# Tuning an antibody against a CheB methylesterase domain

The target is the CheB-type methylesterase domain of a protein-glutamate methylesterase/protein-glutamine glutaminase from Caldanaerobacter subterraneus subsp. tengcongensis. The site consists largely of loops and neighboring helices, with a mix of hydrophobic and charged side chains.

Target sequence: ISKKEIVVVIGVSTGGPKTLMEILPYLPSDFPAAVLVVQHMPPGFTQSFAQRLDQSCNLKVKEAEDKAFIEPGTVIIAKGGWHLVVERDSRSSKLITRLTQKPEETLYKPSINVTMKSVLENVDGRNIIGILLTGMGDDGADMMVEIRKRGGLTIAESQETAIVYGMPRAAVERGGAEIVAPAYKISDILLKKVNEY

Starting antibody Fv: VH: EVQLVESGGGLVQPGGSLRLSCAASGFTFSSSAMHWVRQAPGKGLEWVAGIVIYNGHTYYADSVKGRFTISADTSKNTAYLQMNSLRAEDTAVYYCARSVWTGGDAFDYWGQGTLVTVSS VL: DIQMTQSPSSLSASVGDRVTITCRASQFAIPKFLAWYQQKPGKAPKLLIYGASNLQSGVPSRFSGSGSGTDFTLTISSLQPEDFATYYCQQAQNKTYTFGQGTKVEIK

Predicted starting complex, target first:
């Protein structure tokens, strides 16, 4: 656990709040991975969303802040209106969050691809678990392919439970999903994989 | 073998303070969470506080928030419970217990307990 | 917070009896975080079951757990002399740990 920086990155859109409630509350209080959640959501909604999730989870859940350390055993919710980017602190080399408007021209802020790309640039790909859930469009699908190519585990929500089978379908069709599973099974898959490190 | 040994209990007046210690051995302390659970005489079990060792996150029962502080020292493999503003209803045997994330946060090992009596 | 209500609060049974203890949660309890403990007088509790139905290492197979939703059960298939004790259920959900009130199992 202390030897590996395990990062779970979850991308989700339409129906996401309901779908996340089938996954995040099932993670134990000392789950030894950092969990980044990119839910497509407008500015002004993500703080209360994070607070609601926090009340229902054993892990601490918080809205992303600029220049905060990314700790294992924490869920960080990307802030509506901003991209969530992972960097390394220049003094400690620990993972930190950054909030940025760039790239400006994305369909969504936060964008799932932007966050996943930053994780790939800063974390050993084998220590990344990429999860793409319900949502329209294909945000996140390309970076799921890259996570898989770099040896990370990739999970796409199955059509059985996806409220909108767009983003996970795109990941599957592009070869970016190693596992396809209904939402209610994803927490057990996560627990098994993290235990294997 | 996993061992948890509590110490620091005793008699204290209302409004007083005590610090309990839980010395741990036989497992990787930094890979666990530590908890305090109390049992008033003749009563059931009540969870008090928990700490996840590797990230320092702490959790408290509503009955003790603002009065008790859980902490840990990984160099000594020891968890602590600082109890301030003690009340008669805090009188109990205090157990420390371990949980590991693969066990569903259940308390798989317990110490033998230390008695705290709050009385004038 | 989720309240855990055990029934019965006490029972008398003979060696060899099948004993069933129930625990009801005030709202949905995730089985992964539901545990059962045994406590003998003057001793610390001992974990029997975790995850609603998983037997802790070293616990005899006569103990079993089941349940989902709001209703959970601990069963002792053939009571032994060493099983006379108080039993507690526990949930570990929403950043809190809540125990049932306990069930005392006494010799008849």
């Amino acid at each position: 656990i202390s030897k590996k920086e395990i990062v779970v990155v979850i991308g989700v859109s339409t129906g996401g709040p309901k779908t996340l409630m089938e996954i995040l509350p099932y993670l134990p209080s000392d789950f030894p991975a950092a969990v980044l959640v990119v839910q497509h959501m407008p500015p002004g909604f993500t703080q209360s969303f994070a607070q609601r999730l926090d009340q229902s989870c054993n892990l601490k859940v918080k809205e992303a802040e600029d220049k905060a350390f990314i700790e294992p055993g924490t869920v960080i919710i990307a802030k509506g209106g901003w991209h969530l980017v992972v960097e390394r602190d220049s003094r400690s080399s620990k993972l930190i969050t950054r909030l940025t408007q760039k790239p400006e021209e994305t369909l969504y802020k936060p964008s799932i691809n932007v966050t996943m790309k930053s994780v790939l640039e800063n974390v050993d790909g084998r220590n990344i678990i990429g999860i793409l859930l319900t949502g329209m469009g294909d945000d996140g699908a390309d970076m799921m392919v890259e996570i898989r190519k770099r040896g990370g585990l990739t999970i796409a929500e199955s059509q059985e439970t996806a409220i909108v089978y767009g983003m996970p379908r795109a990941a599957v069709e592009r070869g970016g999903a190693e596992i396809v599973a209904p939402a209610y099974k994803i927490s057990d898959i996560l627990l098994k994989k993290v235990n294997e490190y | 073998e996993v061992q948890l040994v509590e110490s620091g209990g005793g008699l204290v007046q209302p409004g007083g303070s005590l610090r309990l210690s839980c010395a741990a051995s036989g497992f990787t302390f930094s890979s666990s969470a530590m908890h305090w659970v109390r049992q008033a005489p003749g009563k059931g079990l009540e969870w008090v506080a928990g700490i996840v060792i590797y990230n320092g996150h702490t959790y408290y029962a509503d009955s003790v928030k603002g009065r008790f502080t859980i902490s840990a020292d990984t160099s000594k493999n020891t968890a602590y419970l600082q109890m301030n503003s003690l009340r008669a209803e805090d009188t109990a045997v205090y157990y420390c217990a371990r949980s590991v994330w693969t066990g569903g946060d259940a308390f798989d090992y317990w110490g033998q307990g230390t008695l705290v009596t709050v009385s004038s | 917070d989720i309240q855990m209500t055990q029934s019965p609060s006490s029972l008398s049974a003979s060696v060899g009896d099948r004993v069933t203890i129930t625990c009801r949660a005030s709202q949905f309890a995730i089985p992964k975080f539901l545990a059962w403990y045994q406590q003998k007088p003057g001793k610390a509790p001992k974990l029997l079951i975790y995850g609603a139905s998983n037997l802790q290492s070293g616990v005899p197979s006569r103990f079993s757990g089941s349940g989902s939703g709001t209703d959970f059960t601990l069963t002792i298939s053939s009571l032994q002399p060493e099983d006379f004790a108080t039993y507690y259920c526990q949930q570990a959900q929403n950043k809190t740990y809540t125990f049932g009130q306990g069930t005392k199992v006494e010799i008849k």

Every structure and outcome here is a model's prediction, and nothing has been measured in an assay. Antibody residues are marked HC (heavy chain) or LC (light chain) and numbered sequentially along each chain; unmarked residues belong to the target. Each round tests a mutation against the reference, the best design so far.

## 1. What does HC Asn55→Tyr do?

HC Asn55, in CDR-H2, hydrogen-bonds to the backbone of Pro72. Tyrosine is predicted to diminish binding sharply. The model cannot place the antibody reliably, perhaps because the ring cannot reproduce the short amide's bond.

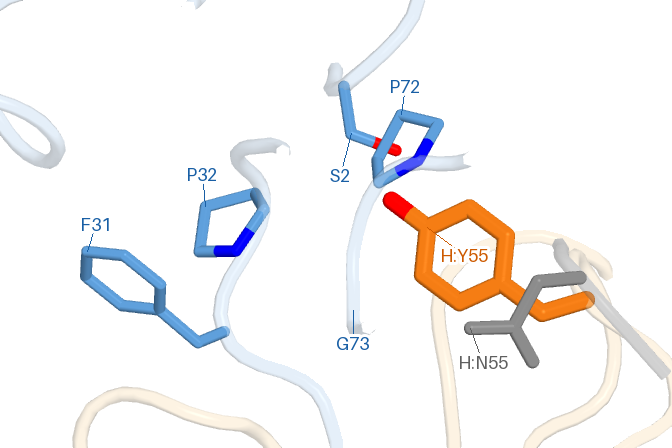
HC Asn55→Tyr near Phe31, Pro32 and Pro72, with the old side chain gray, the new one orange and target residues blue. The close-ups each come from a single predicted structure, whose polar contacts are dashed; the description keeps to bonds found in a majority of the models.

## 2. How does LC Lys32→Tyr fare?

In CDR-L1, LC Lys32 rests against Tyr26 and Leu191 and forms a salt bridge with Asp188. The mutation comes out far behind in the prediction. No dependable pose emerges, and the lost positive charge is a likely cause.

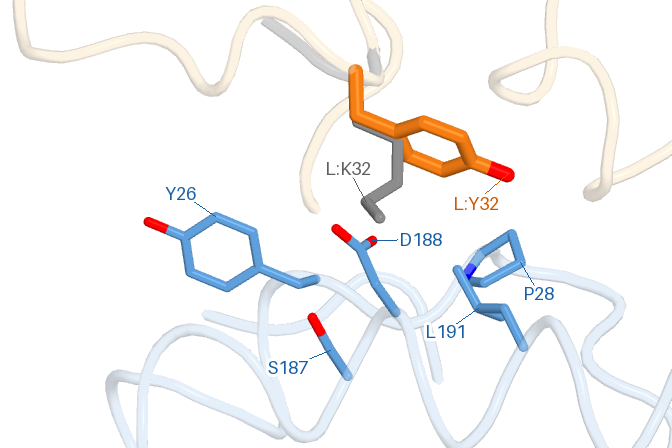
LC Lys32→Tyr overlaid on the reference pose, near Tyr26, Asp188 and Leu191.

## 3. What about HC Asn55→Glu?

Glutamate replaces the amide that bonds to Pro72 with a longer acid. It is predicted to diminish binding greatly, leaving the pose uncertain. A carboxylate cannot donate a hydrogen bond to a backbone carbonyl, which may explain this.

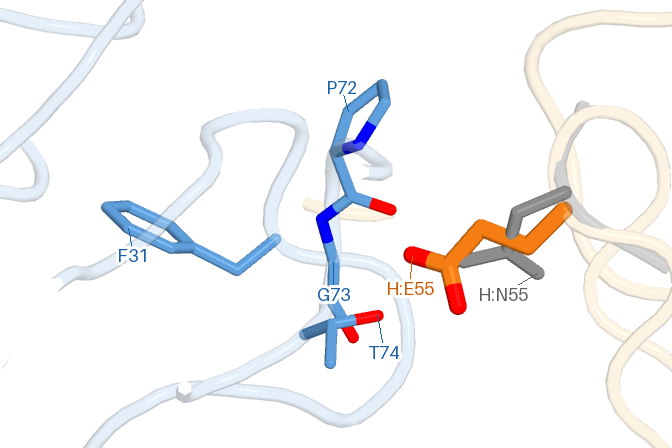
HC Asn55→Glu overlaid on the reference pose, near Pro72, Gly73 and Thr74.

## 4. What follows from HC Ala33→Pro?

HC Ala33, in CDR-H1, only grazes Asp30. Proline falls far behind in the prediction. It makes no consistent target contact, the pose shifts, and hydrogen bonds from HC His57 to Glu71 and from the HC Trp101 backbone to Asp30 disappear. Its rigid ring may distort the loop.

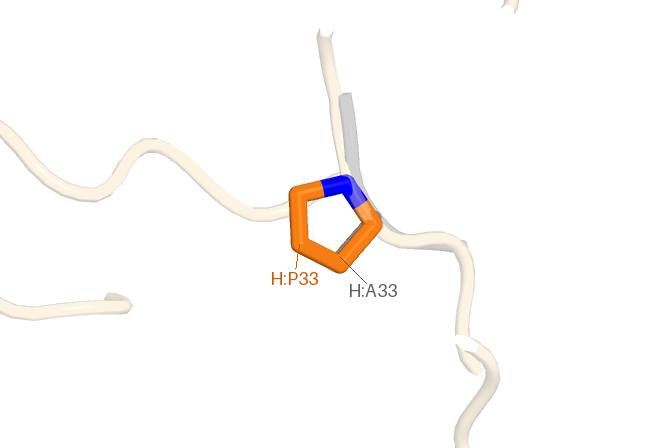
HC Ala33→Pro with the old binder overlaid on the new pose, and no target residue close enough to draw.

## 5. And HC Ala33→Leu?

Leucine adds bulk where alanine just brushes Asp30. This is predicted to diminish binding severely. With no trustworthy pose to inspect, one inference is that the position has room only for something small.

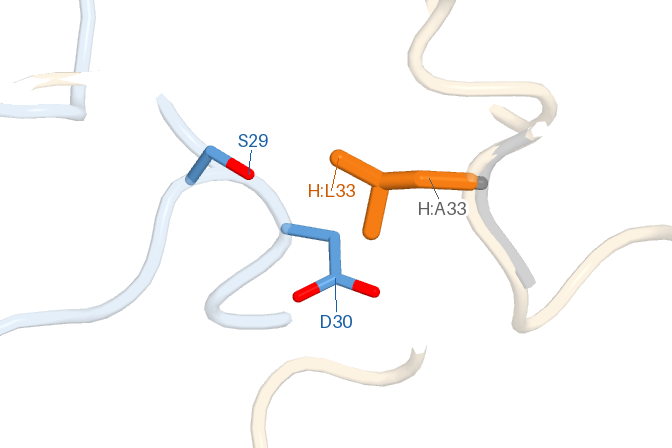
HC Ala33→Leu overlaid on the reference pose, near Ser29 and Asp30.

## 6. What does LC Lys95→Tyr change?

LC Lys95, in CDR-L3, forms a salt bridge with Asp54 and hydrogen-bonds to the backbones of Asp54, Cys57 and Leu59. It also lies against Asn58 and Lys60, its own backbone bonding to Asn58. Tyrosine comes out far behind in the prediction, with no settled pose. A neutral ring probably cannot replace an ammonium group among these oxygens.

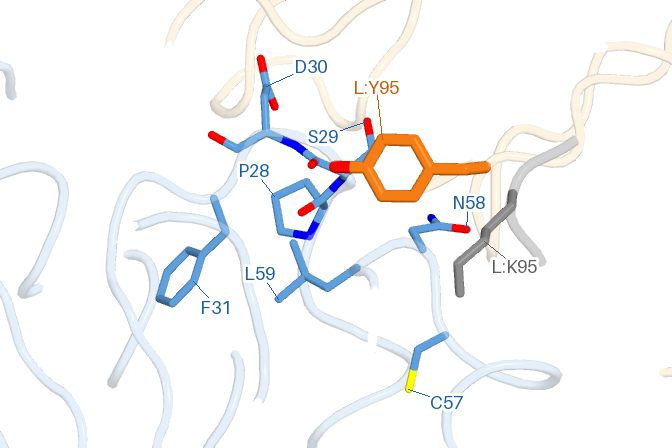
LC Lys95→Tyr overlaid on the reference pose, near Cys57, Asn58 and Leu59.

## 7. Where does LC Phe33→Asp lead?

LC Phe33, in CDR-L1, packs against Tyr26 and Pro28. Aspartate is predicted to diminish binding drastically. The pose is unresolved, but a small charged group seems a poor partner for these rings.

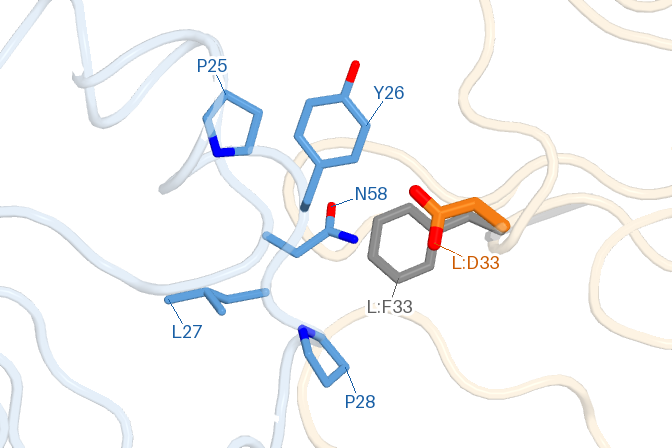
LC Phe33→Asp overlaid on the reference pose, near Tyr26 and Pro28.

## 8. How does LC Ile30→Pro compare?

LC Ile30, also in CDR-L1, covers Pro25 and Tyr26. The prediction puts proline far behind. It touches only Tyr26, although LC Phe28 now meets Tyr26 too, LC Lys32 bonds to Ser187, and LC Tyr97 bonds to Ser29. These gains apparently cannot offset losing Pro25 and constraining the loop.

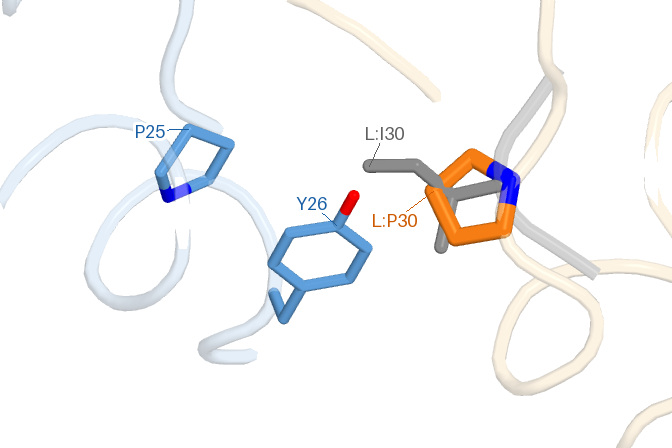
LC Ile30→Pro beside Pro25 and Tyr26.

## 9. What happens with HC Asn55→Phe?

Phenylalanine puts a nonpolar ring in place of the hydrogen bond to Pro72. It is predicted to diminish binding heavily, and no reliable pose forms. Taken with tyrosine and glutamate, this suggests a need for a compact hydrogen-bond donor.

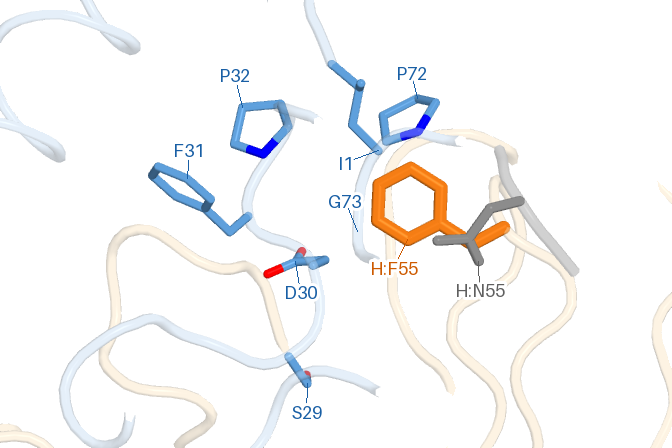
HC Asn55→Phe near Phe31, Pro32 and Pro72.

## 10. What does LC Ile30→Val do?

Valine trims a carbon from the side chain covering Pro25 and Tyr26. It comes out behind in the prediction. Like proline, it keeps Tyr26 and loses Pro25, while LC Tyr97 gains a bond to Ser29. Isoleucine's extra reach seems to matter.

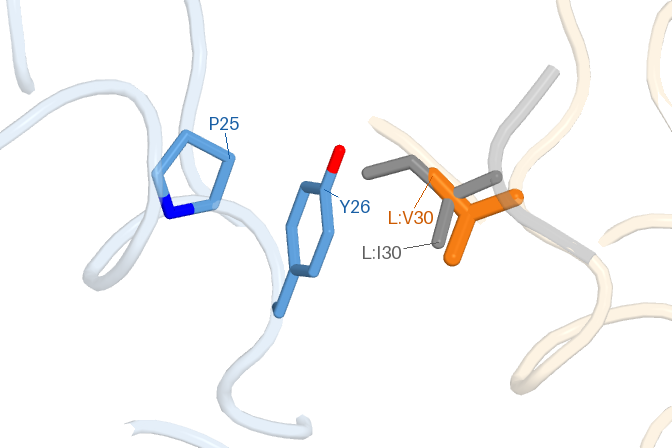
LC Ile30→Val beside Pro25 and Tyr26.

## 11. What about LC Phe33→Ile?

Isoleucine swaps the ring lying on Tyr26 and Pro28 for a branched hydrocarbon. Binding is predicted to diminish steeply, and the model finds no convincing pose. Hydrophobicity alone appears insufficient, so the flat aromatic face may be what fits.

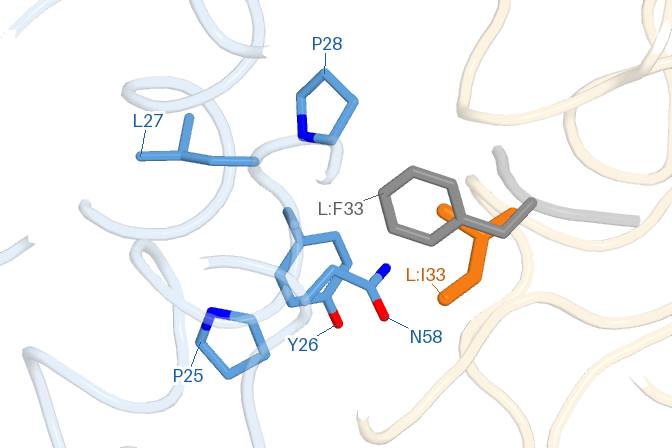
LC Phe33→Ile near Pro25, Tyr26 and Pro28.

## 12. How does LC Lys95→Ser fare?

Serine shortens the side chain that reaches Asp54 and the backbones of Cys57 and Leu59. It lands far behind in the prediction, without a credible pose. Like tyrosine, it offers a hydroxyl but no charge, suggesting that a long cation is needed.

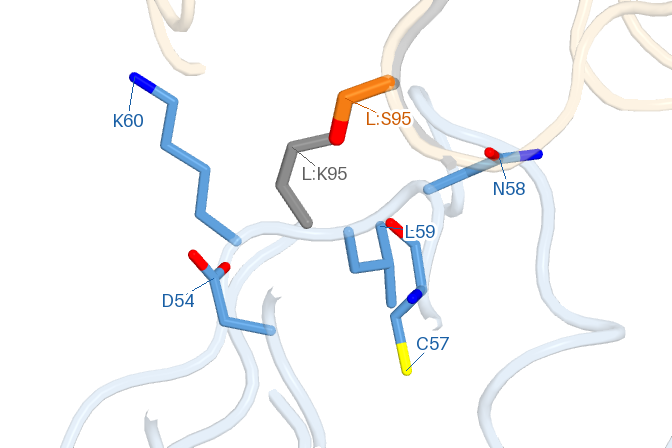
LC Lys95→Ser overlaid on the reference pose, near Asp54, Cys57 and Leu59.

## 13. What follows from LC Lys32→Arg?

The lysine touching Tyr26, Leu191 and Asp188 gives way to another cation. Arginine is predicted to boost binding and joins the reference. It keeps the Asp188 salt bridge and Leu191 packing, and hydrogen-bonds to Ser187 and the Tyr26 backbone. Its guanidinium likely helps by keeping the charge that tyrosine lacked while reaching more partners.

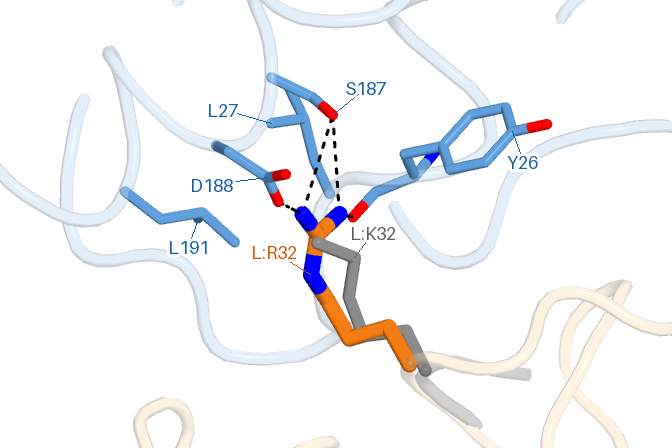
LC Lys32→Arg among Tyr26, Ser187, Asp188 and Leu191.

## 14. What does HC Tyr54→Leu change?

In the reference, HC Tyr54 of CDR-H2 hydrogen-bonds to the backbones of Asp30 and Phe31 and leans on Asp30 and Pro72. Leucine comes out ahead in the prediction and is carried forward. It gives up those bonds and packs against Pro32 and Pro72, while LC Tyr97 bonds to Ser29. A nonaromatic chain may fit these prolines better.

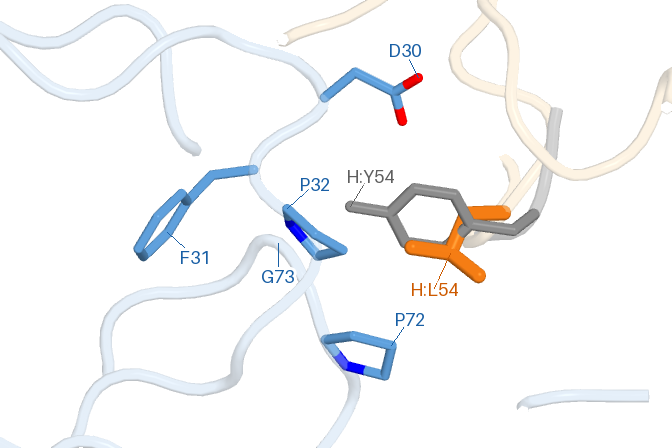
HC Tyr54→Leu near Asp30, Phe31, Pro32 and Pro72.

## 15. Where does HC Leu54→Arg lead?

HC Leu54 offers Pro32 and Pro72 purely nonpolar contact. Arginine is predicted to boost binding, so it enters the reference. It preserves that packing and adds a salt bridge with Asp30. The charge pair probably outweighs both the like charge of nearby Lys3 and HC Trp101's lost contact with Phe31.

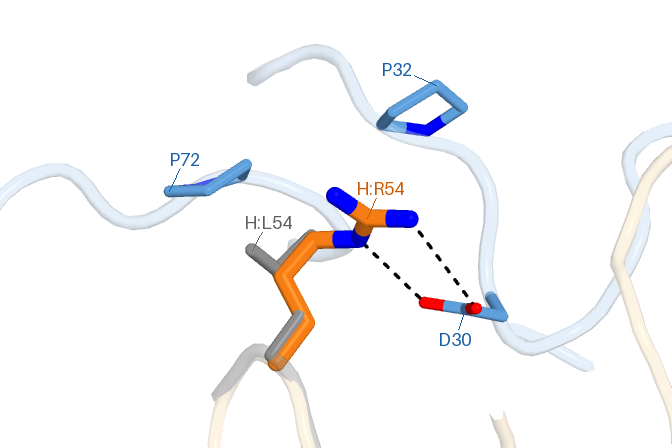
HC Leu54→Arg beside Asp30, Pro32 and Pro72.

## 16. How does HC Tyr59→Asn compare?

HC Tyr59, in CDR-H2, bonds to the Asn58 backbone and rests on Lys60. Asparagine comes out about level in the prediction, and the reference keeps tyrosine. The new side chain has no lasting target contact, LC Lys95 stops touching Lys60, and HC Trp101 regains Phe31. The contacts do not clearly explain the tie.

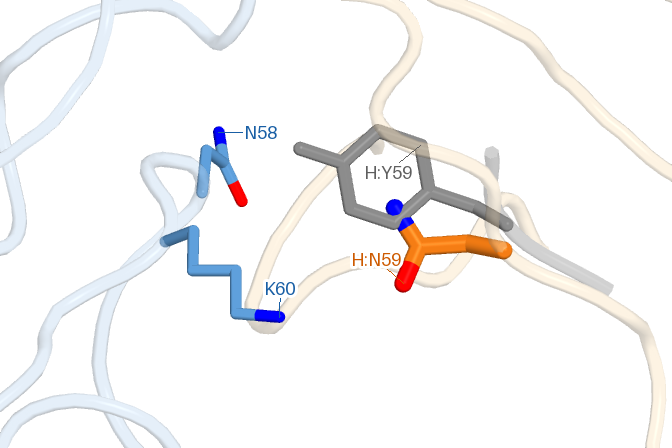
HC Tyr59→Asn near Asn58 and Lys60.

## 17. What happens with HC His57→Lys?

HC His57, in the same loop, lies against Lys60. Lysine is predicted to diminish binding and is not kept. It still touches Lys60, and HC Asp105 gains a hydrogen bond to Asn58. Repulsion between the neighboring lysines is a plausible cost.

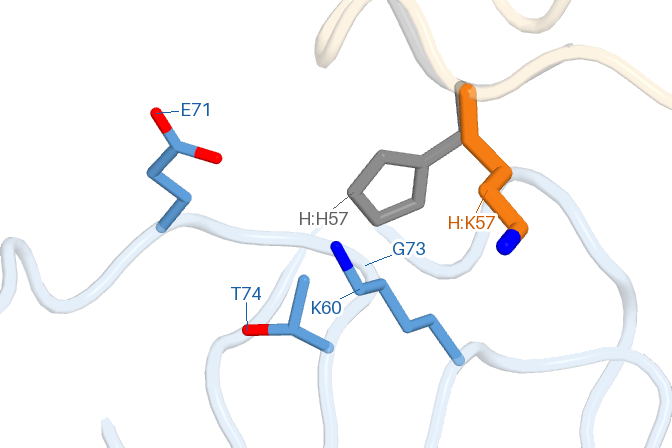
HC His57→Lys near Lys60 and Glu71.

## The resulting design

The best design carries LC Lys32→Arg + HC Tyr54→Arg. It comes out far ahead of the start in the prediction, with a confidently modelled interface.

Final antibody Fv: VH: EVQLVESGGGLVQPGGSLRLSCAASGFTFSSSAMHWVRQAPGKGLEWVAGIVIRNGHTYYADSVKGRFTISADTSKNTAYLQMNSLRAEDTAVYYCARSVWTGGDAFDYWGQGTLVTVSS VL: DIQMTQSPSSLSASVGDRVTITCRASQFAIPRFLAWYQQKPGKAPKLLIYGASNLQSGVPSRFSGSGSGTDFTLTISSLQPEDFATYYCQQAQNKTYTFGQGTKVEIK

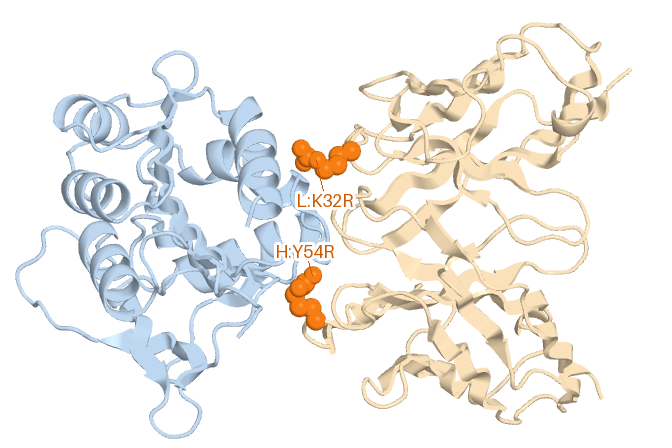
The final complex, with the target pale blue, the antibody pale orange and the changed side chains as orange spheres.

## What this target wants

The predictions favor long, positively charged side chains facing the target's aspartates: LC Arg32 at Asp188, HC Arg54 at Asp30 and LC Lys95 at Asp54. Each also packs against neighboring target residues. The patch of Pro25, Tyr26 and Pro28 is best served by the reach of LC Ile30 and the aromatic ring of LC Phe33.

A compact donor, HC Asn55, suits the Pro72 backbone, and HC Ala33 is best left small. HC Tyr59 appears more forgiving. In CDR-H3, HC Trp101 sits among Pro28, Pro32, Leu191 and Val194, and HC Asp105 bonds to Ser29, though neither was mutated.

The predictions argue against neutral replacements at LC 32 and LC 95, rings or an acid at HC 55, and proline at HC 33 or LC 30. They also disfavor shrinking the side chains on the hydrophobic patch or placing a lysine at HC 57, beside the target's Lys60.